Biochemist: The target is a MarR family transcriptional regulator from Halorubrum.

Target sequence: MDRINKTDFKILEALADGERNIAANIALEIDANRGYINNRFSYLLSRDLVQRVGPKERSGLYQITEKGEVAVEHKQKYINDTVDNFESFVEDRLSEQTDSG

Starting antibody Fv, with heavy chain (HC) and light chain (LC) each numbered sequentially: VH: QVQLQESGPGLVKPSETLSLTCTVSGGSVSSDNLGWGWIRQPPGKGLEWIGSIFANGNAYYNPSLKSRVTISVDTSKNQFSLKMNSMTAADTAVYYCARVDYSSFDSGPGGPLGPFDYWGQGTLVTVSS VL: QSALTQPPSVSGAPGQRVAISCTGSSANISNFYAVHWYQQLPRTAPKLLIYGNNKRPSGVPDRFSGSQSGTSASLVITGLQPEDEADYFCQSEGDNDDEAVFGTGTKVTVL

Here is the predicted structure of the unmutated complex.
């Protein structure tokens, strides 16, 4: 199973204000190659950490999901390897937030 | 289809600057989906990454070499180049140019500086007086 | 600076299995980034063999497989053939996004 890499967290953090954005702007903001960033957005979509928004699927607009926000919130646990399964940890926290809300 | 070809002098004197060029055919050096690297291999030894450059002009360098290496792109000639100052006998090696293509691979956990999916033939550079 | 550590050589008879380890020396193989493998036949340029730990580019036979666990990666060749006699290099990206690191290389000899 693939992991969340440092670039993935940079993308998620750049989207953490909840605003919609395009991959080109994110690539400039984090000083990264546009093609690599497009590749990472495909991965983040497959993990439900970001979502496409806008009137057409090819509009190129992305927004962080609630799952993505939980992942960013607990980034230090991932970096420090202090949980056994980060994906399960994130999903448990997401369930608690939706149950509480 | 895609081909990369190194060109430059095979012999460099100590303390002088090496200048190599990689000519790309079957693709564009300015493509957002591609990255371009230089790797060297001293005779009988392993591979050493020198540096890489991307379409946006960002370059990344091996920390051990960073002070004397510059990589650049010439979009009008579809080439990218390596300059390495202050050459010594320890810099004698085969020099390869190579490509990363982000659109051709499953994105997985791969980083921005690999994998290199196409390599040039390599050119031997000897540093001798 | 620091290369990933590989055994200098491994050998096997045709049809046998060989495995090549790749271990971080002074910089660990990152949990963030995958390991790639290259085959270098005598007097030729390296060729991409395995990427993303365990994926094969088109044209690479399924007798080549890769894996990664913790700070180590492994390349396995099953059904060893004479044309597999080559040098094999792993490559990682360090914990920082600005550095590519090759392994020390392993010569595979087919007996």
């Amino acid at each position: 199973m693939d992991r969340i890499n440092k670039t993935d967290f940079k993308i998620l953090e750049a989207l953490a204000d909840g605003e919609r954005n395009i991959a080109a702007n994110i690539a400039l903001e984090i000083d990264a190659n546009r093609g690599y960033i497009n590749n990472r957005f495909s991965y983040l979509l497959s993990r439900d950490l970001v979502q496409r928004v806008g009137p057409k699927e090819r509009s190129g607009l992305y927004q962080i999901t609630e799952k993505g926000e939980v992942a960013v919130e607990h980034k230090q646990k991932y970096i420090n390897d202090t949980v056994d399964n980060f994906e399960s940890f994130v999903e448990d926290r997401l369930s608690e937030q939706t149950d509480s809300g | 289809q895609v081909q990369l070809q190194e060109s430059g002098p095979g012999l460099v004197k100590p303390s002088e600057t090496l200048s190599l060029t990689c000519t790309v055919s079957g693709g564009s050096v300015s493509s957002d989906n591609l990255g371009w690297g230089w790797i060297r291999q001293p005779p009988g030894k392993g591979l050493e990454w020198i540096g890489s450059i991307f379409a946006n002009g960002n370059a990344y360098y091996n920390p051990s070499l960073k002070s004397r290496v510059t990589i650049s792109v010439d979009t009008s000639k579809n080439q990218f180049s390596l300059k390495m100052n202050s050459m010594t006998a320890a810099d004698t090696a085969v020099y390869y140019c190579a490509r990363v293509d982000y659109s051709s691979f499953d994105s997985g956990p791969g980083g921005p500086l690999g994998p290199f999916d196409y390599w040039g033939q390599g050119t031997l550079v000897t540093v001798s007086s | 600076q620091s290369a990933l550590t590989q055994p200098p050589s491994v050998s096997g008879a045709p049809g046998q299995r060989v495995a090549i380890s790749c271990t971080g020396s002074s910089a660990n193989i990152s949990n963030f980034y995958a390991v790639h493998w290259y085959q270098q036949l005598p007097r030729t340029a390296p060729k991409l063999l395995i990427y993303g730990n365990n994926k094969r580019p088109s044209g690479v036979p399924d007798r080549f497989s890769g894996s990664q666990s913790g700070t180590s990666a492994s390349l396995v060749i099953t059904g060893l053939q004479p044309e597999d006699e080559a040098d094999y290099f792993c490559q990682s990206e360090g914990d920082n996004d600005d550095e590519a690191v090759f392994g020390t290389g392993t010569k595979v000899t087919v007996l």

Structural biologist: Every structure and change in binding here comes from a computational model, not from measurement.

Biochemist: The first design changes LC alanine 34 to valine and LC glutamate 93 to aspartate. Neither original residue has a steady target contact. What happens?

Structural biologist: Computed binding goes down, and the model cannot place the antibody with confidence. Contacts don't explain this, though the mutations might disturb the loops' shape. We keep the starting design.

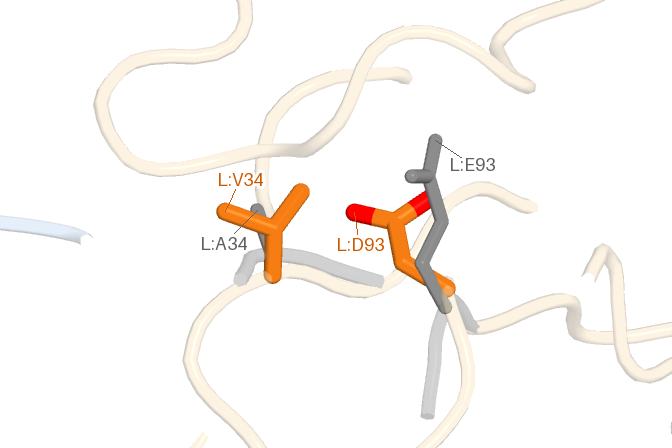
LC alanine 34 to valine and glutamate 93 to aspartate, overlaid on the earlier pose, with old side chains gray, new ones orange and no target residue (blue elsewhere) close enough to draw. Here and below, any dashes link polar atoms that lie close in one sampled model; some don't hold up in repeat predictions, and the text doesn't count them.

Biochemist: What about HC aspartate 32 to threonine with HC tyrosine 102 to asparagine? Asp32 lies against target Arg34 and shares a backbone hydrogen bond with Gly35. Tyr102 rests on target Gly35, Tyr36 and Asn39, its backbone bonding to Asn39.

Structural biologist: This ranks lower than the start, with no reliable pose. Asparagine probably cannot cover that helix as a broad ring does, although either mutation could be responsible.

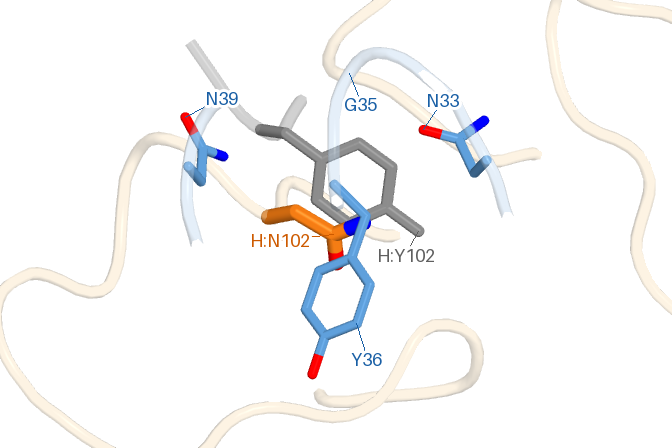
HC tyrosine 102 to asparagine, with target Asn33, Gly35, Tyr36 and Asn39.

Biochemist: Take HC glycine 108 to threonine and LC phenylalanine 32 to methionine. The glycine's backbone bonds to target Arg40, and the phenylalanine sits against target Asn5, Lys6, Tyr78 and Ile79.

Structural biologist: Predicted affinity is about unchanged, so the start stays. Thr108 only grazes target Asn39 and Arg40, while Met32 contacts Lys6, Phe9, Tyr78 and Ile79. A flexible hydrophobic side chain may substitute for the ring, unless the two mutations offset each other.

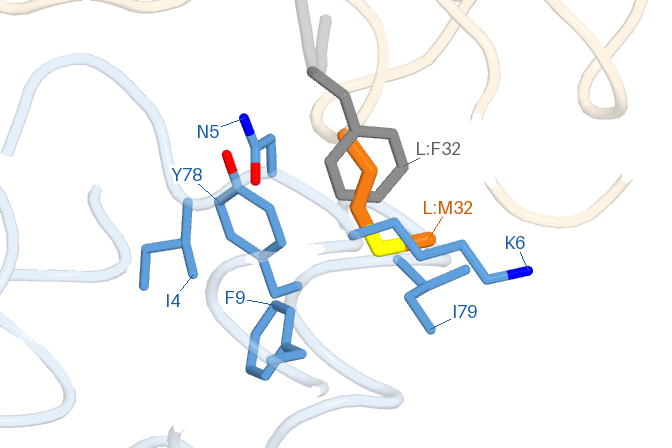
LC phenylalanine 32 to methionine, with target Ile4, Asn5, Lys6, Phe9, Tyr78 and Ile79.

Biochemist: And HC leucine 34 to serine with LC asparagine 31 to histidine? The leucine has no steady contact, and the asparagine's backbone bonds to target Arg3.

Structural biologist: Computed binding goes up, making this the best design so far. His31 keeps that bond, leans on target Tyr78 and hydrogen-bonds to its backbone, which suits a polar ring. LC Asp95 also gains a salt bridge with target Lys6. Ser34 makes no steady contact, but could contribute indirectly.

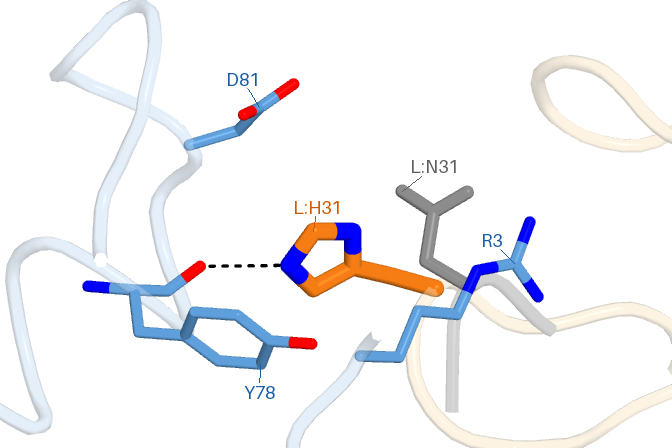
LC asparagine 31 to histidine, with target Arg3, Tyr78 and Asp81.

Biochemist: On that background, consider HC asparagine 56 to arginine and HC tyrosine 102 to isoleucine. Asn56 brushes target Asn33, and Tyr102 covers the helix around target Tyr36.

Structural biologist: Predicted affinity decreases sharply, and the pose is uncertain. Branched isoleucine may be a poor replacement for a flat ring, or the long, charged arginine may not fit.

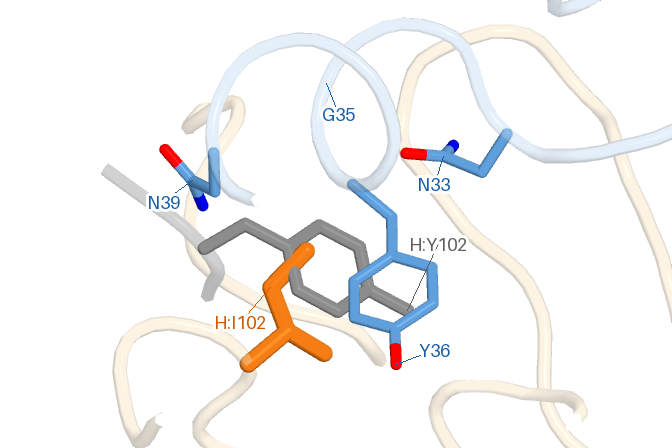
HC tyrosine 102 to isoleucine, with target Asn33, Gly35, Tyr36 and Asn39.

Biochemist: Now HC aspartate 32 to proline, glycine 110 to alanine and glycine 111 to leucine. Asp32 has its backbone bond to target Gly35. Gly110's backbone bonds to target Asn5 and Tyr36, and Gly111 skims Tyr36.

Structural biologist: It ranks far below the best design so far, without a dependable pose. Proline restricts the backbone and lacks an amide hydrogen, and the glycines may permit a turn that larger residues hinder.

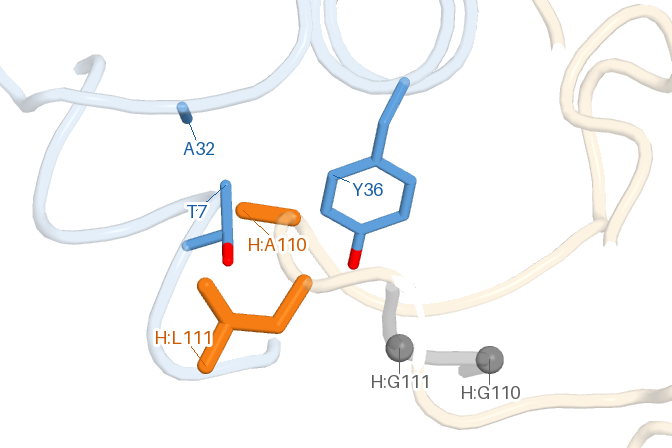
HC glycine 110 to alanine and glycine 111 to leucine, overlaid on the earlier pose, with target Thr7, Ala32 and Tyr36.

Biochemist: How about HC aspartate 32 to glutamate, HC glycine 111 to tryptophan and LC aspartate 97 to tyrosine? The originals bond to target Gly35, graze Tyr36 and graze Thr7, respectively.

Structural biologist: Computed binding goes down steeply, and no trustworthy pose emerges. Tryptophan may crowd the space at Gly111, but the three effects cannot be separated.

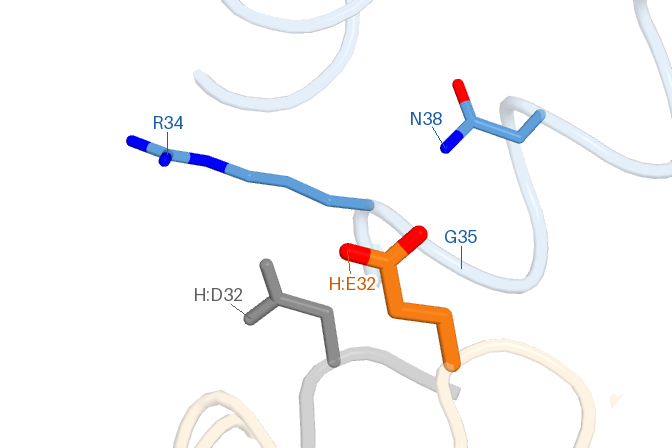
HC aspartate 32 to glutamate, with target Arg34, Gly35 and Asn38.

Biochemist: Next come HC tyrosine 102 to threonine and HC proline 112 to glutamate. Both originals lie against target Tyr36.

Structural biologist: The design ranks lower, and its placement is unclear. Small or charged side chains probably cover that aromatic ring less well.

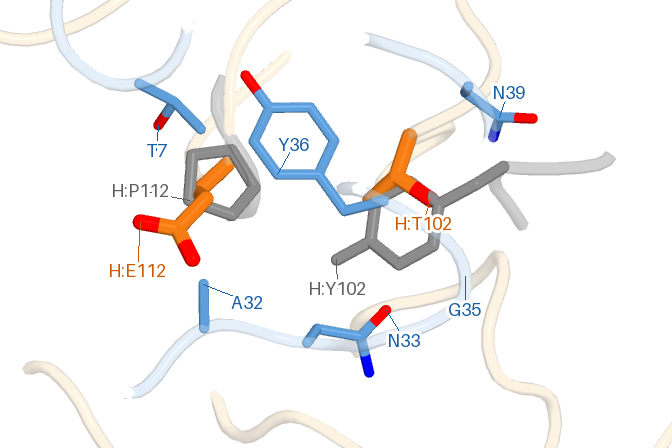
HC tyrosine 102 to threonine and proline 112 to glutamate, with target Thr7, Ala32, Asn33, Gly35, Tyr36 and Asn39.

Biochemist: What of LC serine 30 to aspartate and LC aspartate 95 to asparagine? Ser30 lightly contacts target Arg3. Asp95 holds target Lys6 through a backbone hydrogen bond and a salt bridge.

Structural biologist: Predicted affinity decreases, with no convincing pose. Neutral asparagine cannot form the salt bridge, a plausible cost, though Asp30 may matter too.

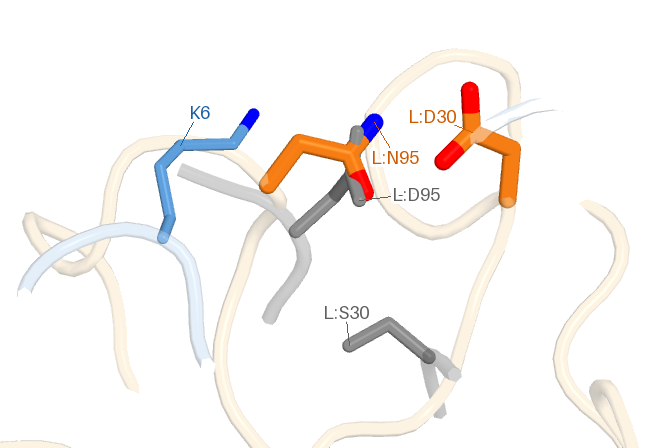
LC aspartate 95 to asparagine and serine 30 to aspartate, with target Lys6.

Biochemist: Then HC asparagine 33 to aspartate, HC proline 112 to glycine and LC histidine 31 to asparagine. The asparagine brushes target Gly35, the proline rests on Tyr36, and the histidine engages Arg3 and Tyr78.

Structural biologist: This ranks much lower, and the model settles on no firm pose. The mutations remove side chains that met both target tyrosines, and glycine may also loosen the HC loop.

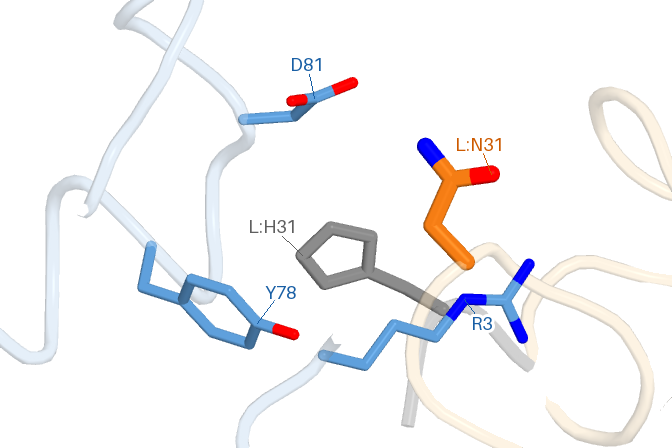
LC histidine 31 to asparagine, overlaid on the earlier pose, with target Arg3, Tyr78 and Asp81.

Biochemist: Consider HC glycine 108 to leucine, proline 109 to tyrosine and proline 112 to methionine. Gly108's backbone bonds to target Arg40, Pro109 lies against Arg3, and Pro112 against Tyr36.

Structural biologist: Computed binding goes up substantially, and this becomes the best design so far. Leu108 keeps the Arg40 bond and adds packing against target Asn39 and Tyr43. Met112 still covers Tyr36, while Tyr109 only grazes Arg3. HC Gly110 loses its bonds, and LC His31 trades its bond to target Tyr78's backbone for one to Asp81. Burying more helix surface probably helps, though no mutation is isolated.

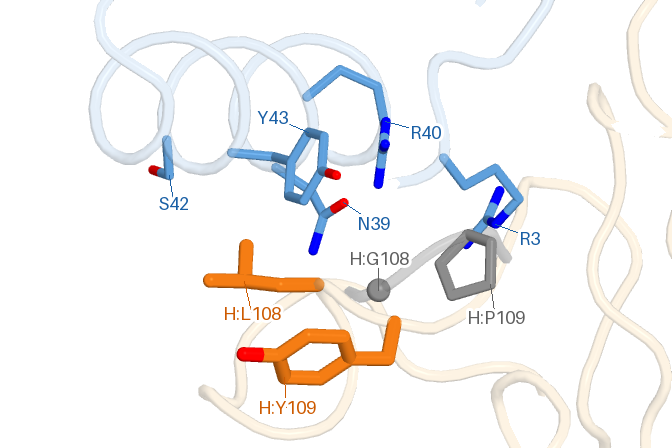
HC glycine 108 to leucine and proline 109 to tyrosine, with target Arg3, Asn39, Arg40, Ser42 and Tyr43.

Biochemist: From there, take HC tyrosine 60 to valine, LC phenylalanine 32 to leucine and LC aspartate 97 to leucine. Tyr60 bonds to target Asp31's backbone, Phe32 nestles among target Asn5, Lys6, Phe9, Tyr78 and Ile79, and Asp97 pairs with target Lys10.

Structural biologist: Predicted affinity decreases greatly. Leu32 retains most of the packing, but Val60 and Leu97 have no steady contacts, and LC Asn96 loses its bonds to the backbone of target Ile30 and Asp31. The missing polar contacts are a likely cause.

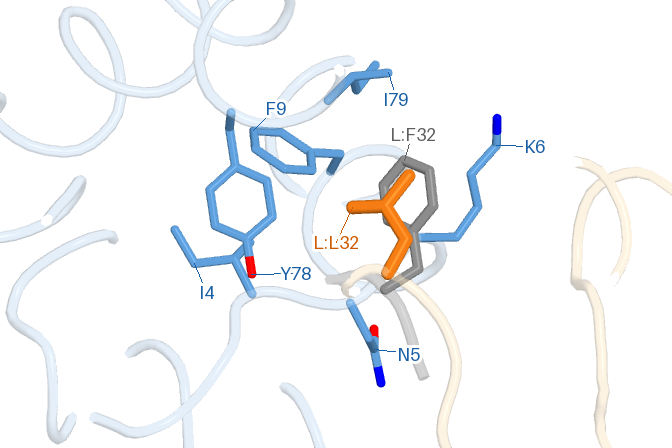
LC phenylalanine 32 to leucine, with target Ile4, Asn5, Lys6, Phe9, Tyr78 and Ile79.

Biochemist: And HC aspartate 32 to glutamate with HC asparagine 58 to phenylalanine? Asp32 now only skims target Asn33 through Tyr36, and Asn58 hydrogen-bonds to target Asp31.

Structural biologist: It ranks far lower, although Glu32 gains a salt bridge with target Arg34 and bonds to Asn33 and Gly35. Phe58 meets target Leu28 in place of the Asp31 bond. LC Asn96 loses its bonds to target Ile30 and Asp31, and LC Asp98 its salt bridge with target Lys6. Those losses may outweigh the gains.

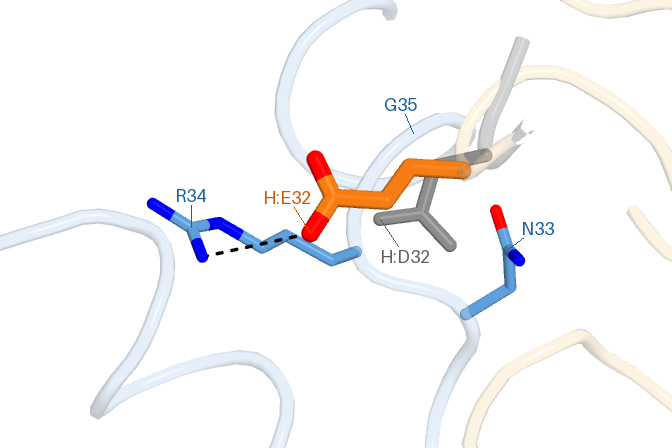
HC aspartate 32 to glutamate, with target Asn33, Arg34 and Gly35.

Biochemist: What about HC glycine 35 to leucine, HC aspartate 117 to glutamine and LC asparagine 53 to valine? None of the originals contacts the target steadily.

Structural biologist: Predicted affinity increases, so all three carry forward. Only Val53 reaches the target, brushing Arg3. Elsewhere, HC Tyr109 settles against target Tyr43, and the backbones of HC Gly110 and Met112 bond to Arg40 and Tyr36, while bonds to target Asp31 disappear. The benefit may come indirectly, through loop positioning.

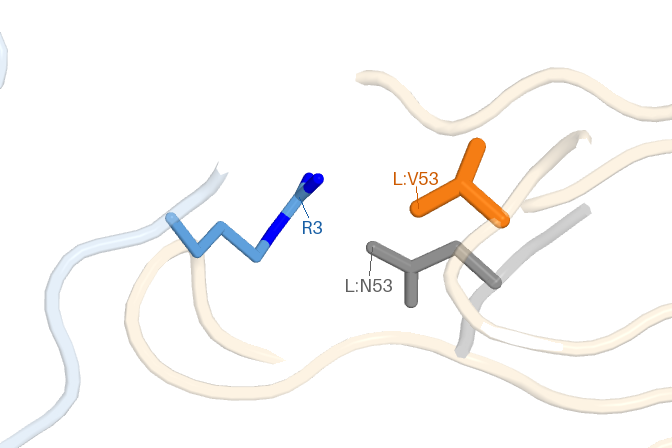
LC asparagine 53 to valine, with target Arg3.

Biochemist: Now HC phenylalanine 54 to histidine and LC phenylalanine 32 to aspartate. Phe54 rests on target Asn33, and Phe32 fills the patch around target Phe9, Tyr78 and Ile79.

Structural biologist: Computed binding goes down a long way. His54 adds a hydrogen bond to Asn33, and Asp32 keeps the same neighbors, but burying a charge among hydrophobic residues is probably costly. HC Leu108 and Tyr109 also lose some packing on the target helix.

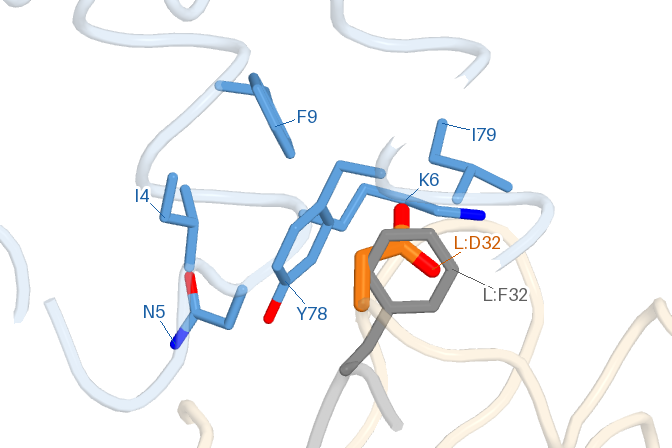
LC phenylalanine 32 to aspartate, with target Ile4, Asn5, Lys6, Phe9, Tyr78 and Ile79.

Biochemist: Which design is best overall?

Structural biologist: The one carrying HC Ser34, Leu35, Leu108, Tyr109, Met112 and Gln117 with LC His31 and Val53. It ranks far higher than the start, with a confidently predicted interface.

Its sequence: VH: QVQLQESGPGLVKPSETLSLTCTVSGGSVSSDNSLWGWIRQPPGKGLEWIGSIFANGNAYYNPSLKSRVTISVDTSKNQFSLKMNSMTAADTAVYYCARVDYSSFDSLYGGMLGPFQYWGQGTLVTVSS VL: QSALTQPPSVSGAPGQRVAISCTGSSANISHFYAVHWYQQLPRTAPKLLIYGVNKRPSGVPDRFSGSQSGTSASLVITGLQPEDEADYFCQSEGDNDDEAVFGTGTKVTVL

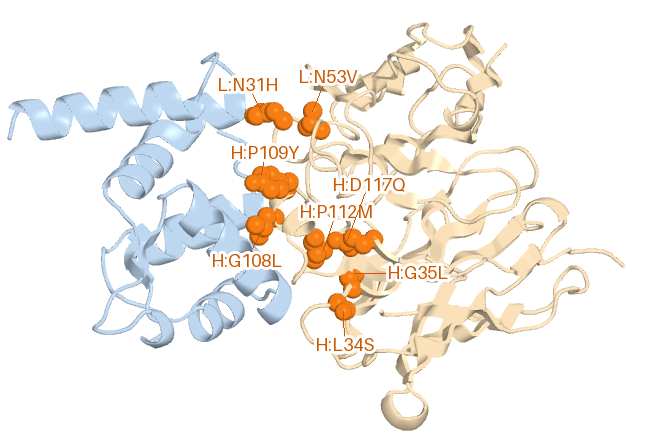
The final complex, with the target pale blue, the antibody pale orange and side chains that differ from the start as orange spheres.

Biochemist: What does this target want from a binder?

Structural biologist: The predictions favor covering the target helix from Gly35 to Tyr43 with large, uncharged side chains: HC Tyr102, Leu108, Tyr109 and Met112. Backbone bonds to target Gly35, Tyr36, Asn39 and Arg40 support them, and HC Phe54 rests on nearby Asn33. At the target's Phe9, Tyr78 and Ile79 patch, they favor a hydrophobic residue at LC 32 beside a hydrogen-bonding ring at LC 31. Complementary charges pair LC Asp95 with target Lys6, and LC Lys55 with target Asp2.

They disfavor replacing HC Tyr102 or Asp32, enlarging HC Gly110 or Gly111, putting glycine or glutamate at HC 112, burying charge at LC 32, and removing the acids at LC 95 and 97. Because mutations always come in groups here, each preference remains an inference.